Client: My target is a non-heme iron oxygenase ferredoxin subunit from Bdellovibrionota: MEYKVARVDQVEPGSCLAVNAGDFELVLFCHADGSYSALEDCCSHADVQLSLGTFENGEIECVAHGARFDARTGKALCMPAVKAVASYQVKIVDQDIFIVLPN

The starting antibody Fv, numbered sequentially along each chain, is: VH: EVKLLESGGGLVQPGGSQKLSCAASGFPFGYFHMSWVRQAPGKGLEWIGEIRSYGSDTNYTPSLKDKFIISRDNAKNTLYLQMSKVRSEDTALYYCARRLYGSPKYWGQGTTLTVSS VL: DIVMTQAAFSNPVTLGTSASISCRSSKSVSPGNIYSLLYWYLQKPGQSPQLLIYQYSNRASGVPDRFSSSGSGTDFTLRISRVEAEDVGVYYCAQKYLTLLTFGGGTKLEIK

This is the structural model for those sequences.
Amino acid sequence: MEYKVARVDQVEPGSCLAVNAGDFELVLFCHADGSYSALEDCCSHADVQLSLGTFENGEIECVAHGARFDARTGKALCMPAVKAVASYQVKIVDQDIFIVLPN
Amino acid sequence: EVKLLESGGGLVQPGGSQKLSCAASGFPFGYFHMSWVRQAPGKGLEWIGEIRSYGSDTNYTPSLKDKFIISRDNAKNTLYLQMSKVRSEDTALYYCARRLYGSPKYWGQGTTLTVSS
Amino acid sequence: DIVMTQAAFSNPVTLGTSASISCRSSKSVSPGNIYSLLYWYLQKPGQSPQLLIYQYSNRASGVPDRFSSSGSGTDFTLRISRVEAEDVGVYYCAQKYLTLLTFGGGTKLEIK
Repeated sequence: MEYKVARVDQVEPGSCLAVNAGDFELVLFCHADGSYSALEDCCSHADVQLSLGTFENGEIECVAHGARFDARTGKALCMPAVKAVASYQVKIVDQDIFIVLPN
Repeated sequence: EVKLLESGGGLVQPGGSQKLSCAASGFPFGYFHMSWVRQAPGKGLEWIGEIRSYGSDTNYTPSLKDKFIISRDNAKNTLYLQMSKVRSEDTALYYCARRLYGSPKYWGQGTTLTVSS
Repeated sequence: DIVMTQAAFSNPVTLGTSASISCRSSKSVSPGNIYSLLYWYLQKPGQSPQLLIYQYSNRASGVPDRFSSSGSGTDFTLRISRVEAEDVGVYYCAQKYLTLLTFGGGTKLEIK
């Protein structure tokens, strides 16, 4: 299923935005090159929103314990977090940003 | 529609062990964090703990940490609660819940565990 | 450990008037605090609990706007305007602090 979560003018390059798609709590990233990615908005190491952390150089750092994740893949990048965060496909149609979710 | 069905309750003797199950359907189970909450007869709600969608990270109410083990099988869409050394105060209705916004949102109808000698 | 304190019974109310249910936390809760969040639940007679308010003041889907939450620090109130017969039940506050969720003891709403 595809959900419209934002317009392109709602998130600037180098920033991220917390979005909801049905019951999915997600964070949408707009990378410096203008491309987009989306992750589950919940740190796998601590139970806080990733969208509240620091997004730099394609990485999101959780505010709680400094766990870092690849903002495109959700892969954990430092110890002790070894569990990835779920990632989701992003589609752009005109000025609308959609996230592809499992049925 | 989200459906959660608890089972495995019944009568257990003090000191025994019991494993409760929760069958989930109507949503992609492996993408959602799950919780157990219990309610003793005539009493309030008590959060037992939760397990993340990936099935390895659990959190528990501190007083229950070494007594209960929460696990899940994402291939079977099933959440589990393993209880050991049960006592009379563990008599309760046990709810399975799916988490949303950081707390239980969708609840099953519960399964009753009765601990008596 | 966090303790959430509620009176066991509300002040009785007449149908169609407003009711207030109080909750006190031993751990401060505030709207900007990402580590500590407040929730309200209703358990109607014979039913499973239902989420009313999440993360301080957000109404869960399907919850009427006559339910609202207010307060800060350690003292919180759920307000129910225009109380209906179907609002009867036990109301629980809960606090999420980091990964720990703690329920209050519950307050039974009474109708005159």

Consultant: All the structures and binding outcomes I describe come from computation rather than measurement.

Client: The first mutant pairs heavy-chain Phe32Leu with Ser56Gly. Phe32 rests against the target's Asp23 and Phe24, while Ser56 grazes its Lys83. What happens?

Consultant: Predicted affinity falls, so the starting design stays. The complex is too uncertain to read new contacts from. Leucine may be a poor substitute for an aromatic ring beside Phe24, but either swap could be responsible.

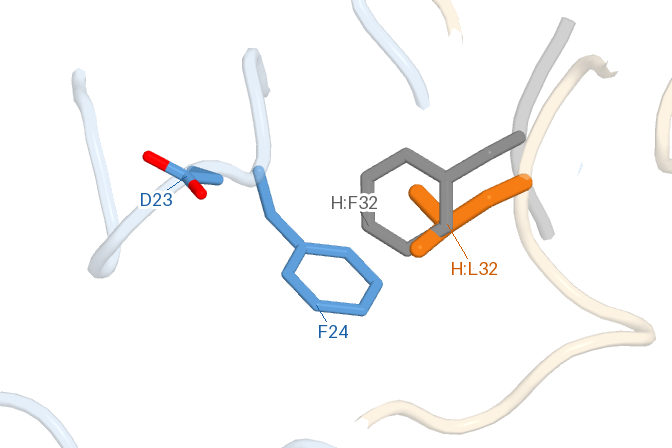
Heavy-chain Phe32Leu beside Asp23 and Phe24, with the old side chain gray, the new one orange and target residues blue. Only one of the repeated predictions is pictured each time, with dashes for its possible hydrogen bonds; only those that persist from model to model count as bonds in the text.

Client: What about heavy-chain Tyr54Met with Arg98Gly? Tyr54 lies along the target's Ala84, Val85 and Ala86, hydrogen-bonding to the Ala86 backbone. Arg98 forms a salt bridge with its Asp23.

Consultant: The modelled interaction gets weaker, and no reliable binding arrangement emerges. Methionine lacks tyrosine's ring and hydroxyl, and glycine cannot pair with a carboxylate, so both losses plausibly matter.

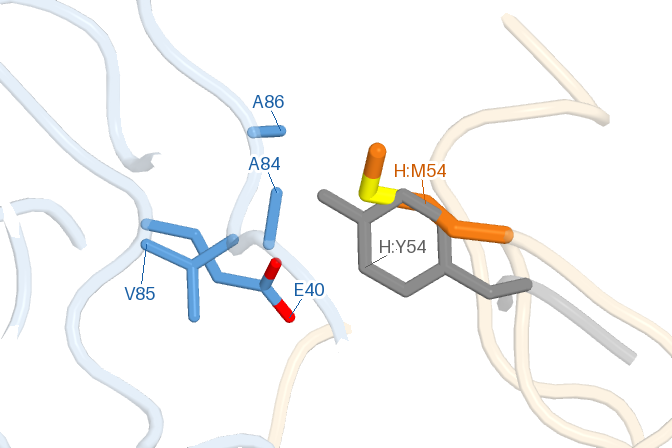
Heavy-chain Tyr54Met with the target's Glu40, Ala84, Val85 and Ala86.

Client: Take heavy-chain Pro28Thr with light-chain Ile34Gly. Pro28 touches the target's Phe24 and Pro102, and Ile34 meets its Leu52 and Val63.

Consultant: This pair is predicted to diminish binding, with the antibody's placement left in doubt. Both original residues sit against hydrophobic patches, which a polar threonine and a glycine probably cover less well.

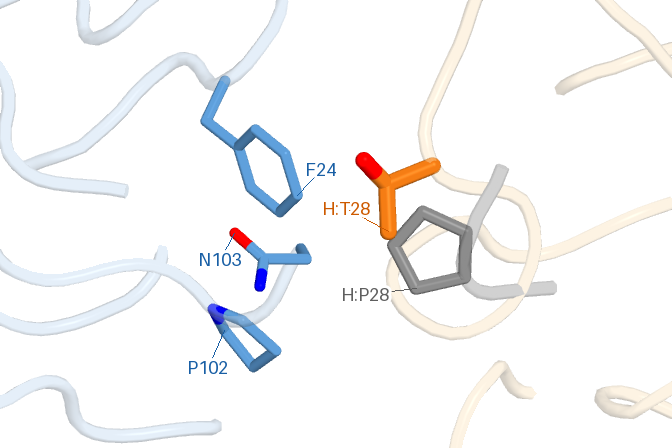
Heavy-chain Pro28Thr near the target's Phe24, Pro102 and Asn103.

Client: How does light-chain Ile34Pro with Tyr35Phe fare? Ile34 contacts the target's Leu52 and Val63, and Tyr35 its Ala64.

Consultant: Predicted affinity rises, making this the best design so far. Pro34 touches Val48 and Leu52, while Phe35 spreads across Val48, Val63 and Ala64. Dropping the hydroxyl may suit this nonpolar patch, and proline may steady the loop, though I cannot separate their effects.

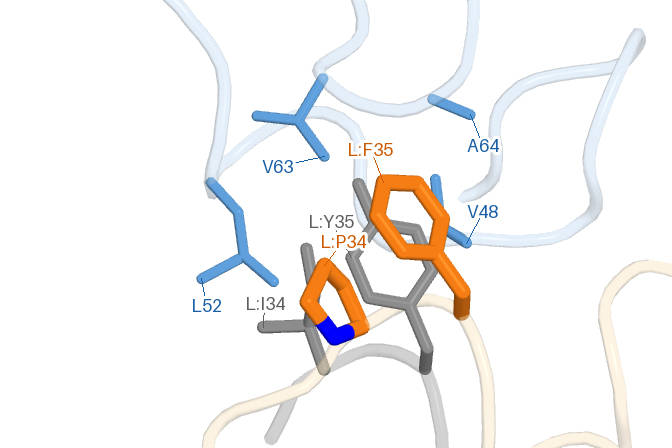
Light-chain Ile34Pro and Tyr35Phe with the target's Val48, Leu52, Val63 and Ala64.

Client: On that design, consider heavy-chain Leu100Tyr and light-chain Lys96Arg. Leu100 leans on the target's Asp23 and Glu25, and Lys96 makes a salt bridge with its Asp47.

Consultant: Predicted affinity holds about level, and neither swap is kept. Arg96 preserves the salt bridge, while Tyr100 touches only Asp23. Elsewhere, heavy-chain Lys105 pairs with Asp23, Arg52 hydrogen-bonds to the target's Ser44 backbone, and Tyr101 reaches its Gln49. However, heavy-chain Asp57 leaves Lys83 and Arg98 sits less snugly on Asp23. The gains and losses may cancel.

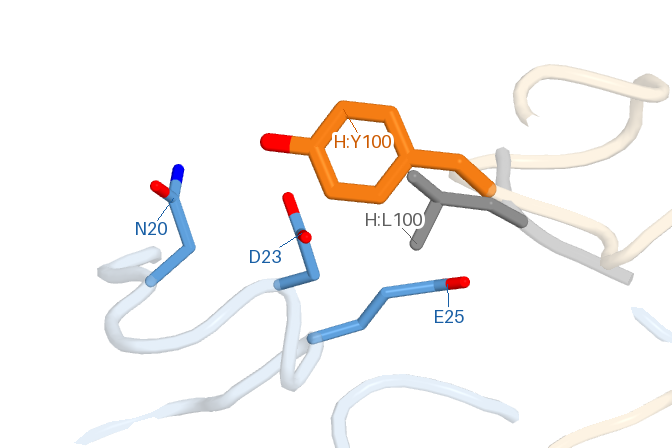
Heavy-chain Leu100Tyr near the target's Asn20, Asp23 and Glu25.

Client: And heavy-chain Thr58Val alone? Thr58, in CDR-H2, has no lasting contact with the target.

Consultant: The modelled interaction gets stronger, so Val58 joins the best design so far. Valine makes no lasting contact either, leaving the gain unexplained by the interface. Replacing a hydroxyl with a methyl group might influence the loop's shape, but that is a guess.

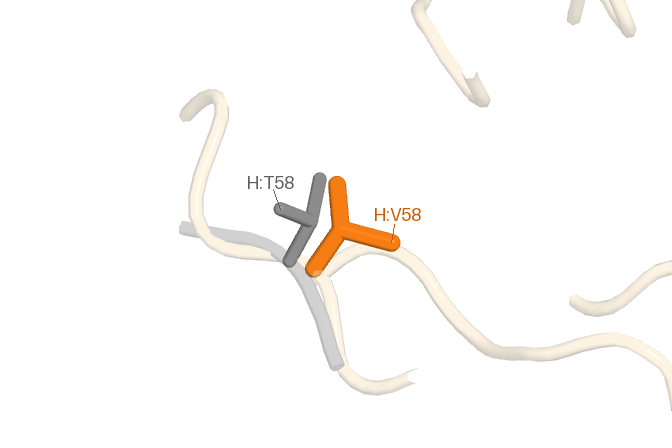
Heavy-chain Thr58Val, with no target residue close enough to be drawn.

Client: Suppose we add heavy-chain Tyr31Phe and Tyr106Arg. Tyr31 nestles against the target's Phe24, Tyr88 and Pro102. Tyr106 lies against its Asp23 and hydrogen-bonds to it.

Consultant: Predicted affinity falls sharply, so both tyrosines stay. The new contacts cannot be read reliably. Arginine might seem a natural partner for Asp23, but heavy-chain Arg98 already fills that role, and another positive charge could crowd it. The hydroxyl lost at position 31 may also matter.

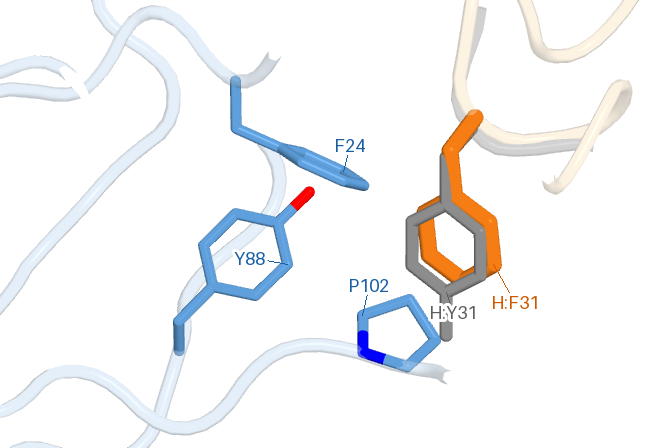
Heavy-chain Tyr31Phe among the target's Phe24, Tyr88 and Pro102.

Client: What do light-chain Phe35Leu and Thr99Ala do? Phe35 covers the target's Val48, Val63 and Ala64, while Thr99 only brushes its His45, Ala46 and Asp47.

Consultant: Together they are predicted to boost binding, and the mutant becomes the best design so far. Leu35 keeps only Ala64, but Ala99 settles against Asp47. Light-chain Pro34 picks up Val63, and Lys96 adds a hydrogen bond to the Asp47 backbone, although heavy-chain His33 loses its bond to the target's Glu40. The smaller side chains may let the light chain sit closer around Asp47.

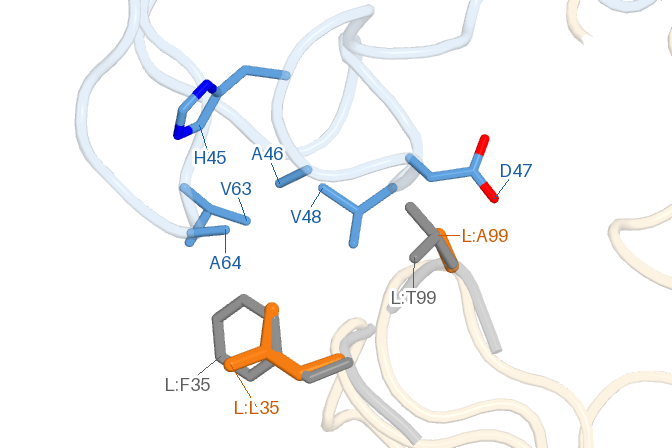
Light-chain Phe35Leu and Thr99Ala with the target's His45, Ala46, Asp47, Val48, Val63 and Ala64.

Client: Now combine heavy-chain Pro28Thr with Leu100Gly. Here Pro28 touches the target's Phe24, Pro102 and Asn103, and Leu100 its Asp23 and Glu25.

Consultant: The modelled interaction gets much weaker, with no dependable picture of the complex. Glycine removes the bulk that leucine and tyrosine both offer against Asp23, and may loosen CDR-H3. Pro28Thr has now appeared in two losing pairs, which is suggestive without establishing its own cost.

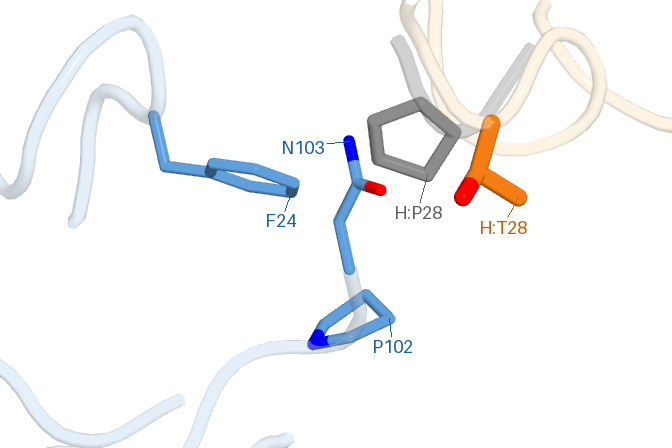
Heavy-chain Pro28Thr beside the target's Phe24, Pro102 and Asn103.

Client: How about heavy-chain Tyr31Asn with light-chain Leu35Gly? Tyr31 sits among the target's Phe24, Tyr88 and Pro102, and Leu35 against its Ala64.

Consultant: Predicted affinity decreases steeply, and where the antibody sits becomes unclear. Asparagine is small and polar for that cluster of rings, and glycine offers Ala64 no side chain. The pair probably undermines two hydrophobic contacts at once.

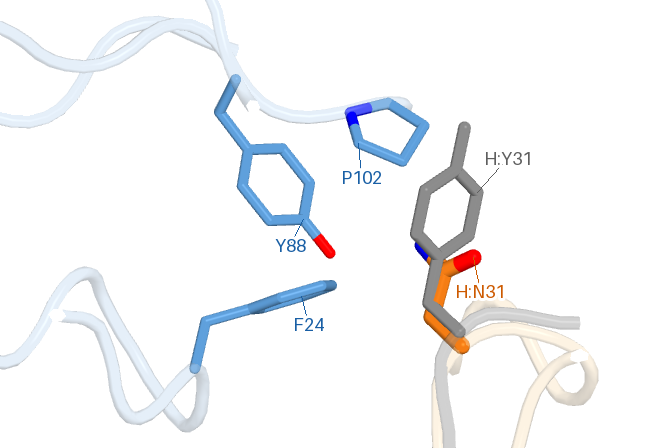
Heavy-chain Tyr31Asn with the target's Phe24, Tyr88 and Pro102.

Client: Take heavy-chain Ser56Gly with light-chain Gly32Ser. Ser56 skims the target's Lys83, and Gly32 has no persistent contact.

Consultant: Predicted affinity is essentially unchanged, so the best design so far stands. Neither new residue engages the target steadily, and both positions seem peripheral. That points toward heavy-chain Phe32Leu as the costly swap in the first mutant, although the surrounding sequence differs.

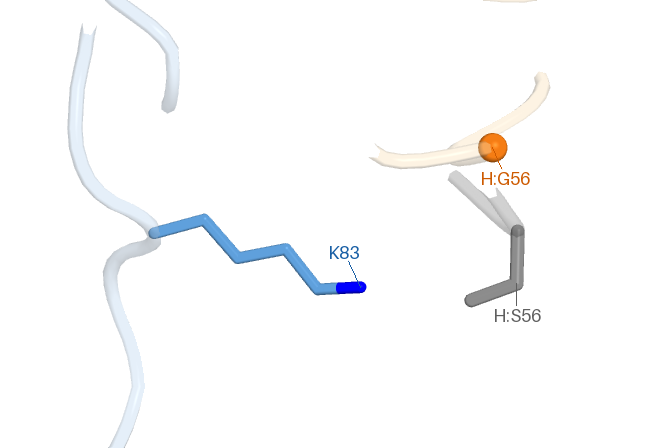
Heavy-chain Ser56Gly near the target's Lys83.

Client: What does light-chain Leu35Ala do by itself, given that Leu35 rests on the target's Ala64?

Consultant: It is predicted to diminish binding, so leucine stays. Ala35 loses Ala64 and only just reaches the target's Val48. This time the cost belongs to one position. Going from phenylalanine to leucine is compatible with a gain, but a lone methyl group appears too short for the patch.

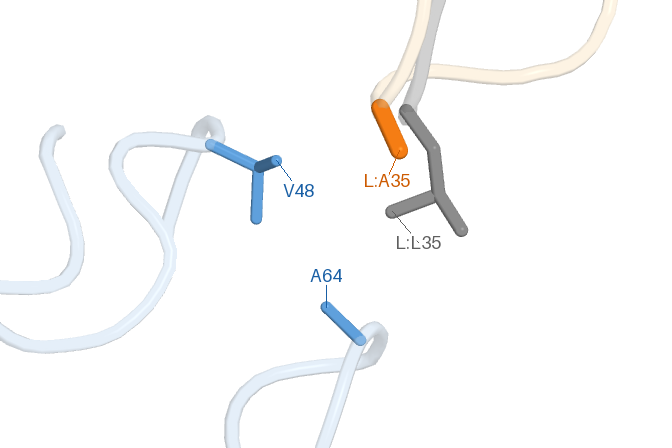
Light-chain Leu35Ala near the target's Val48 and Ala64.

Client: And heavy-chain Tyr31Gly by itself? That is the tyrosine against the target's Phe24, Tyr88 and Pro102.

Consultant: Predicted affinity falls a long way. Gly31 retains just a faint touch on Phe24, and heavy-chain Tyr106 no longer lies snugly against the target's Asp23. A new hydrogen bond from heavy-chain Arg52 to the target's Cys42 backbone does not compensate. Tyr31 looks like an anchor, probably through its broad contact with those rings, though the phenylalanine mutant leaves open whether its hydroxyl is needed too.

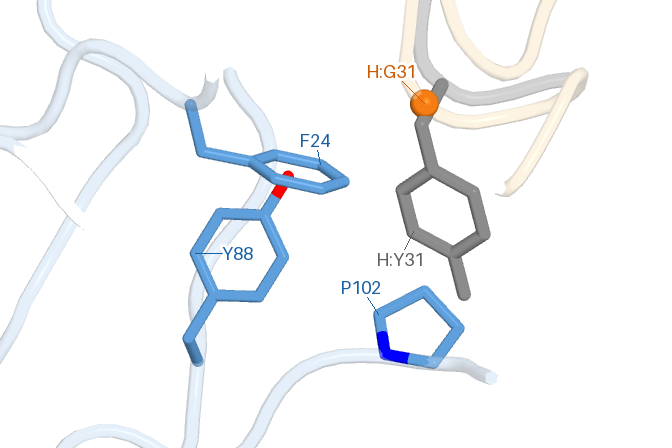
Heavy-chain Tyr31Gly facing the target's Phe24, Tyr88 and Pro102.

Client: Consider light-chain Leu35Gly with Leu98Ile. Leu35 contacts the target's Ala64, while Leu98 lightly touches its Ala46, Asp47, Val48, Ala64 and His65.

Consultant: The modelled interaction gets far weaker. Gly35 merely grazes Val48, Ile98 rests on Ala46, and light-chain Lys96 loses its hydrogen bond to the Asp47 backbone. The alanine result suggests that stripping position 35 explains part of this. Isoleucine's branching near the backbone might also disturb CDR-L3.

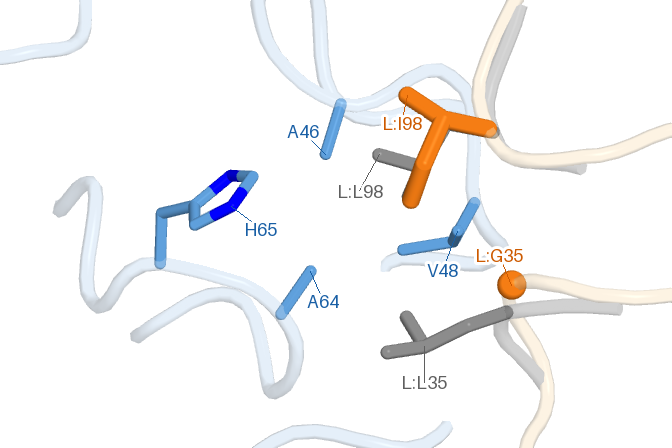
Light-chain Leu35Gly and Leu98Ile with the target's Ala46, Val48, Ala64 and His65.

Client: What follows from heavy-chain Tyr31Lys with Phe32Asp? Both rings touch the target's Phe24. Tyr31 also meets its Tyr88 and Pro102, and Phe32 its Asp23.

Consultant: There is a large decrease in predicted affinity, and the model settles on no trustworthy arrangement. Two charges replace aromatic rings at a largely hydrophobic surface, which is likely costly, and Asp32 could also repel Asp23.

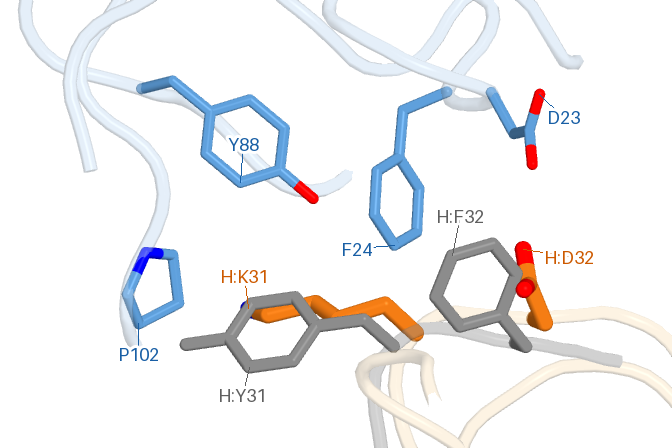
Heavy-chain Tyr31Lys and Phe32Asp with the target's Asp23, Phe24, Tyr88 and Pro102.

Client: How does heavy-chain Leu100Ser with light-chain Pro34Gly compare? Leu100 lies against the target's Asp23 and Glu25, and Pro34 against its Leu52 and Val63.

Consultant: These swaps are predicted to diminish binding greatly, leaving the bound position uncertain. Both remove nonpolar bulk, and glycine also gives up proline's rigidity. That fits the earlier losses involving glycine at these positions, though neither swap is seen alone.

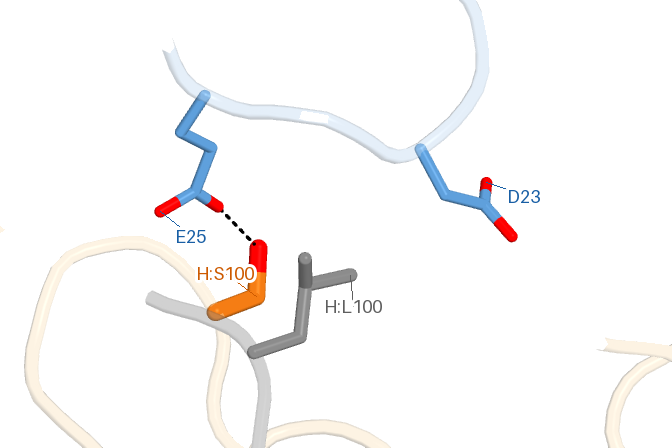
Heavy-chain Leu100Ser beside the target's Asp23 and Glu25.

Client: Which design comes out best overall?

Consultant: The one carrying heavy-chain Thr58Val and light-chain Ile34Pro, Thr99Ala and, by way of phenylalanine, Tyr35Leu. Its predicted affinity is far higher than the starting design's, and its interface is modelled with confidence.

Its sequence is: VH: EVKLLESGGGLVQPGGSQKLSCAASGFPFGYFHMSWVRQAPGKGLEWIGEIRSYGSDVNYTPSLKDKFIISRDNAKNTLYLQMSKVRSEDTALYYCARRLYGSPKYWGQGTTLTVSS VL: DIVMTQAAFSNPVTLGTSASISCRSSKSVSPGNPLSLLYWYLQKPGQSPQLLIYQYSNRASGVPDRFSSSGSGTDFTLRISRVEAEDVGVYYCAQKYLALLTFGGGTKLEIK

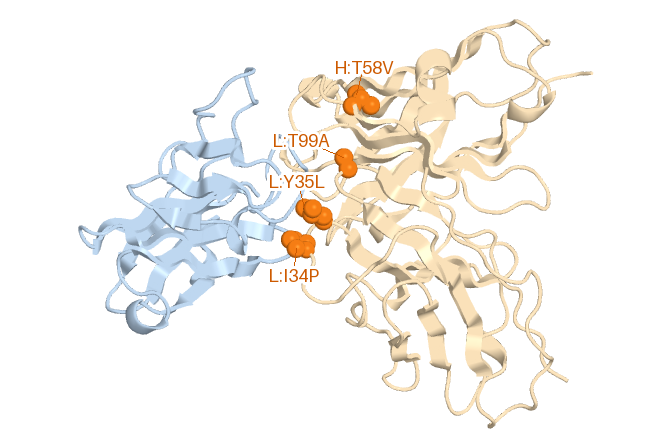
The final complex, with the target pale blue, the antibody pale orange and side chains that differ from the start as orange spheres.

Client: So what does this target want from a binder?

Consultant: The predictions favor covering two hydrophobic patches and pairing with two aspartates. Around the target's Phe24, Tyr88 and Pro102, they favor the rings of heavy-chain Pro28, Tyr31 and Phe32, with the firmest evidence for Tyr31. At the target's Leu52, Val63 and Ala64, they favor light-chain Pro34 and a sizeable nonpolar residue at 35, such as leucine.

The target's Asp23 takes a salt bridge from heavy-chain Arg98, a hydrogen bond from Tyr106 and bulk from Leu100, while the Tyr101 backbone bonds to the target's Glu25. Its Asp47 pairs with heavy-chain Arg99 and light-chain Lys96, where arginine also seems tolerated, with a small light-chain Ala99 alongside. Away from the contacts, valine is favored over threonine at heavy-chain 58.

The predictions argue against trimming the large contact residues to glycine, alanine or serine, putting charged or small polar side chains on the hydrophobic patches, and assuming that extra positive charge near Asp23 will help. Most of those warnings rest on paired swaps. Only heavy-chain Tyr31Gly and light-chain Leu35Ala tie a predicted loss to a single position.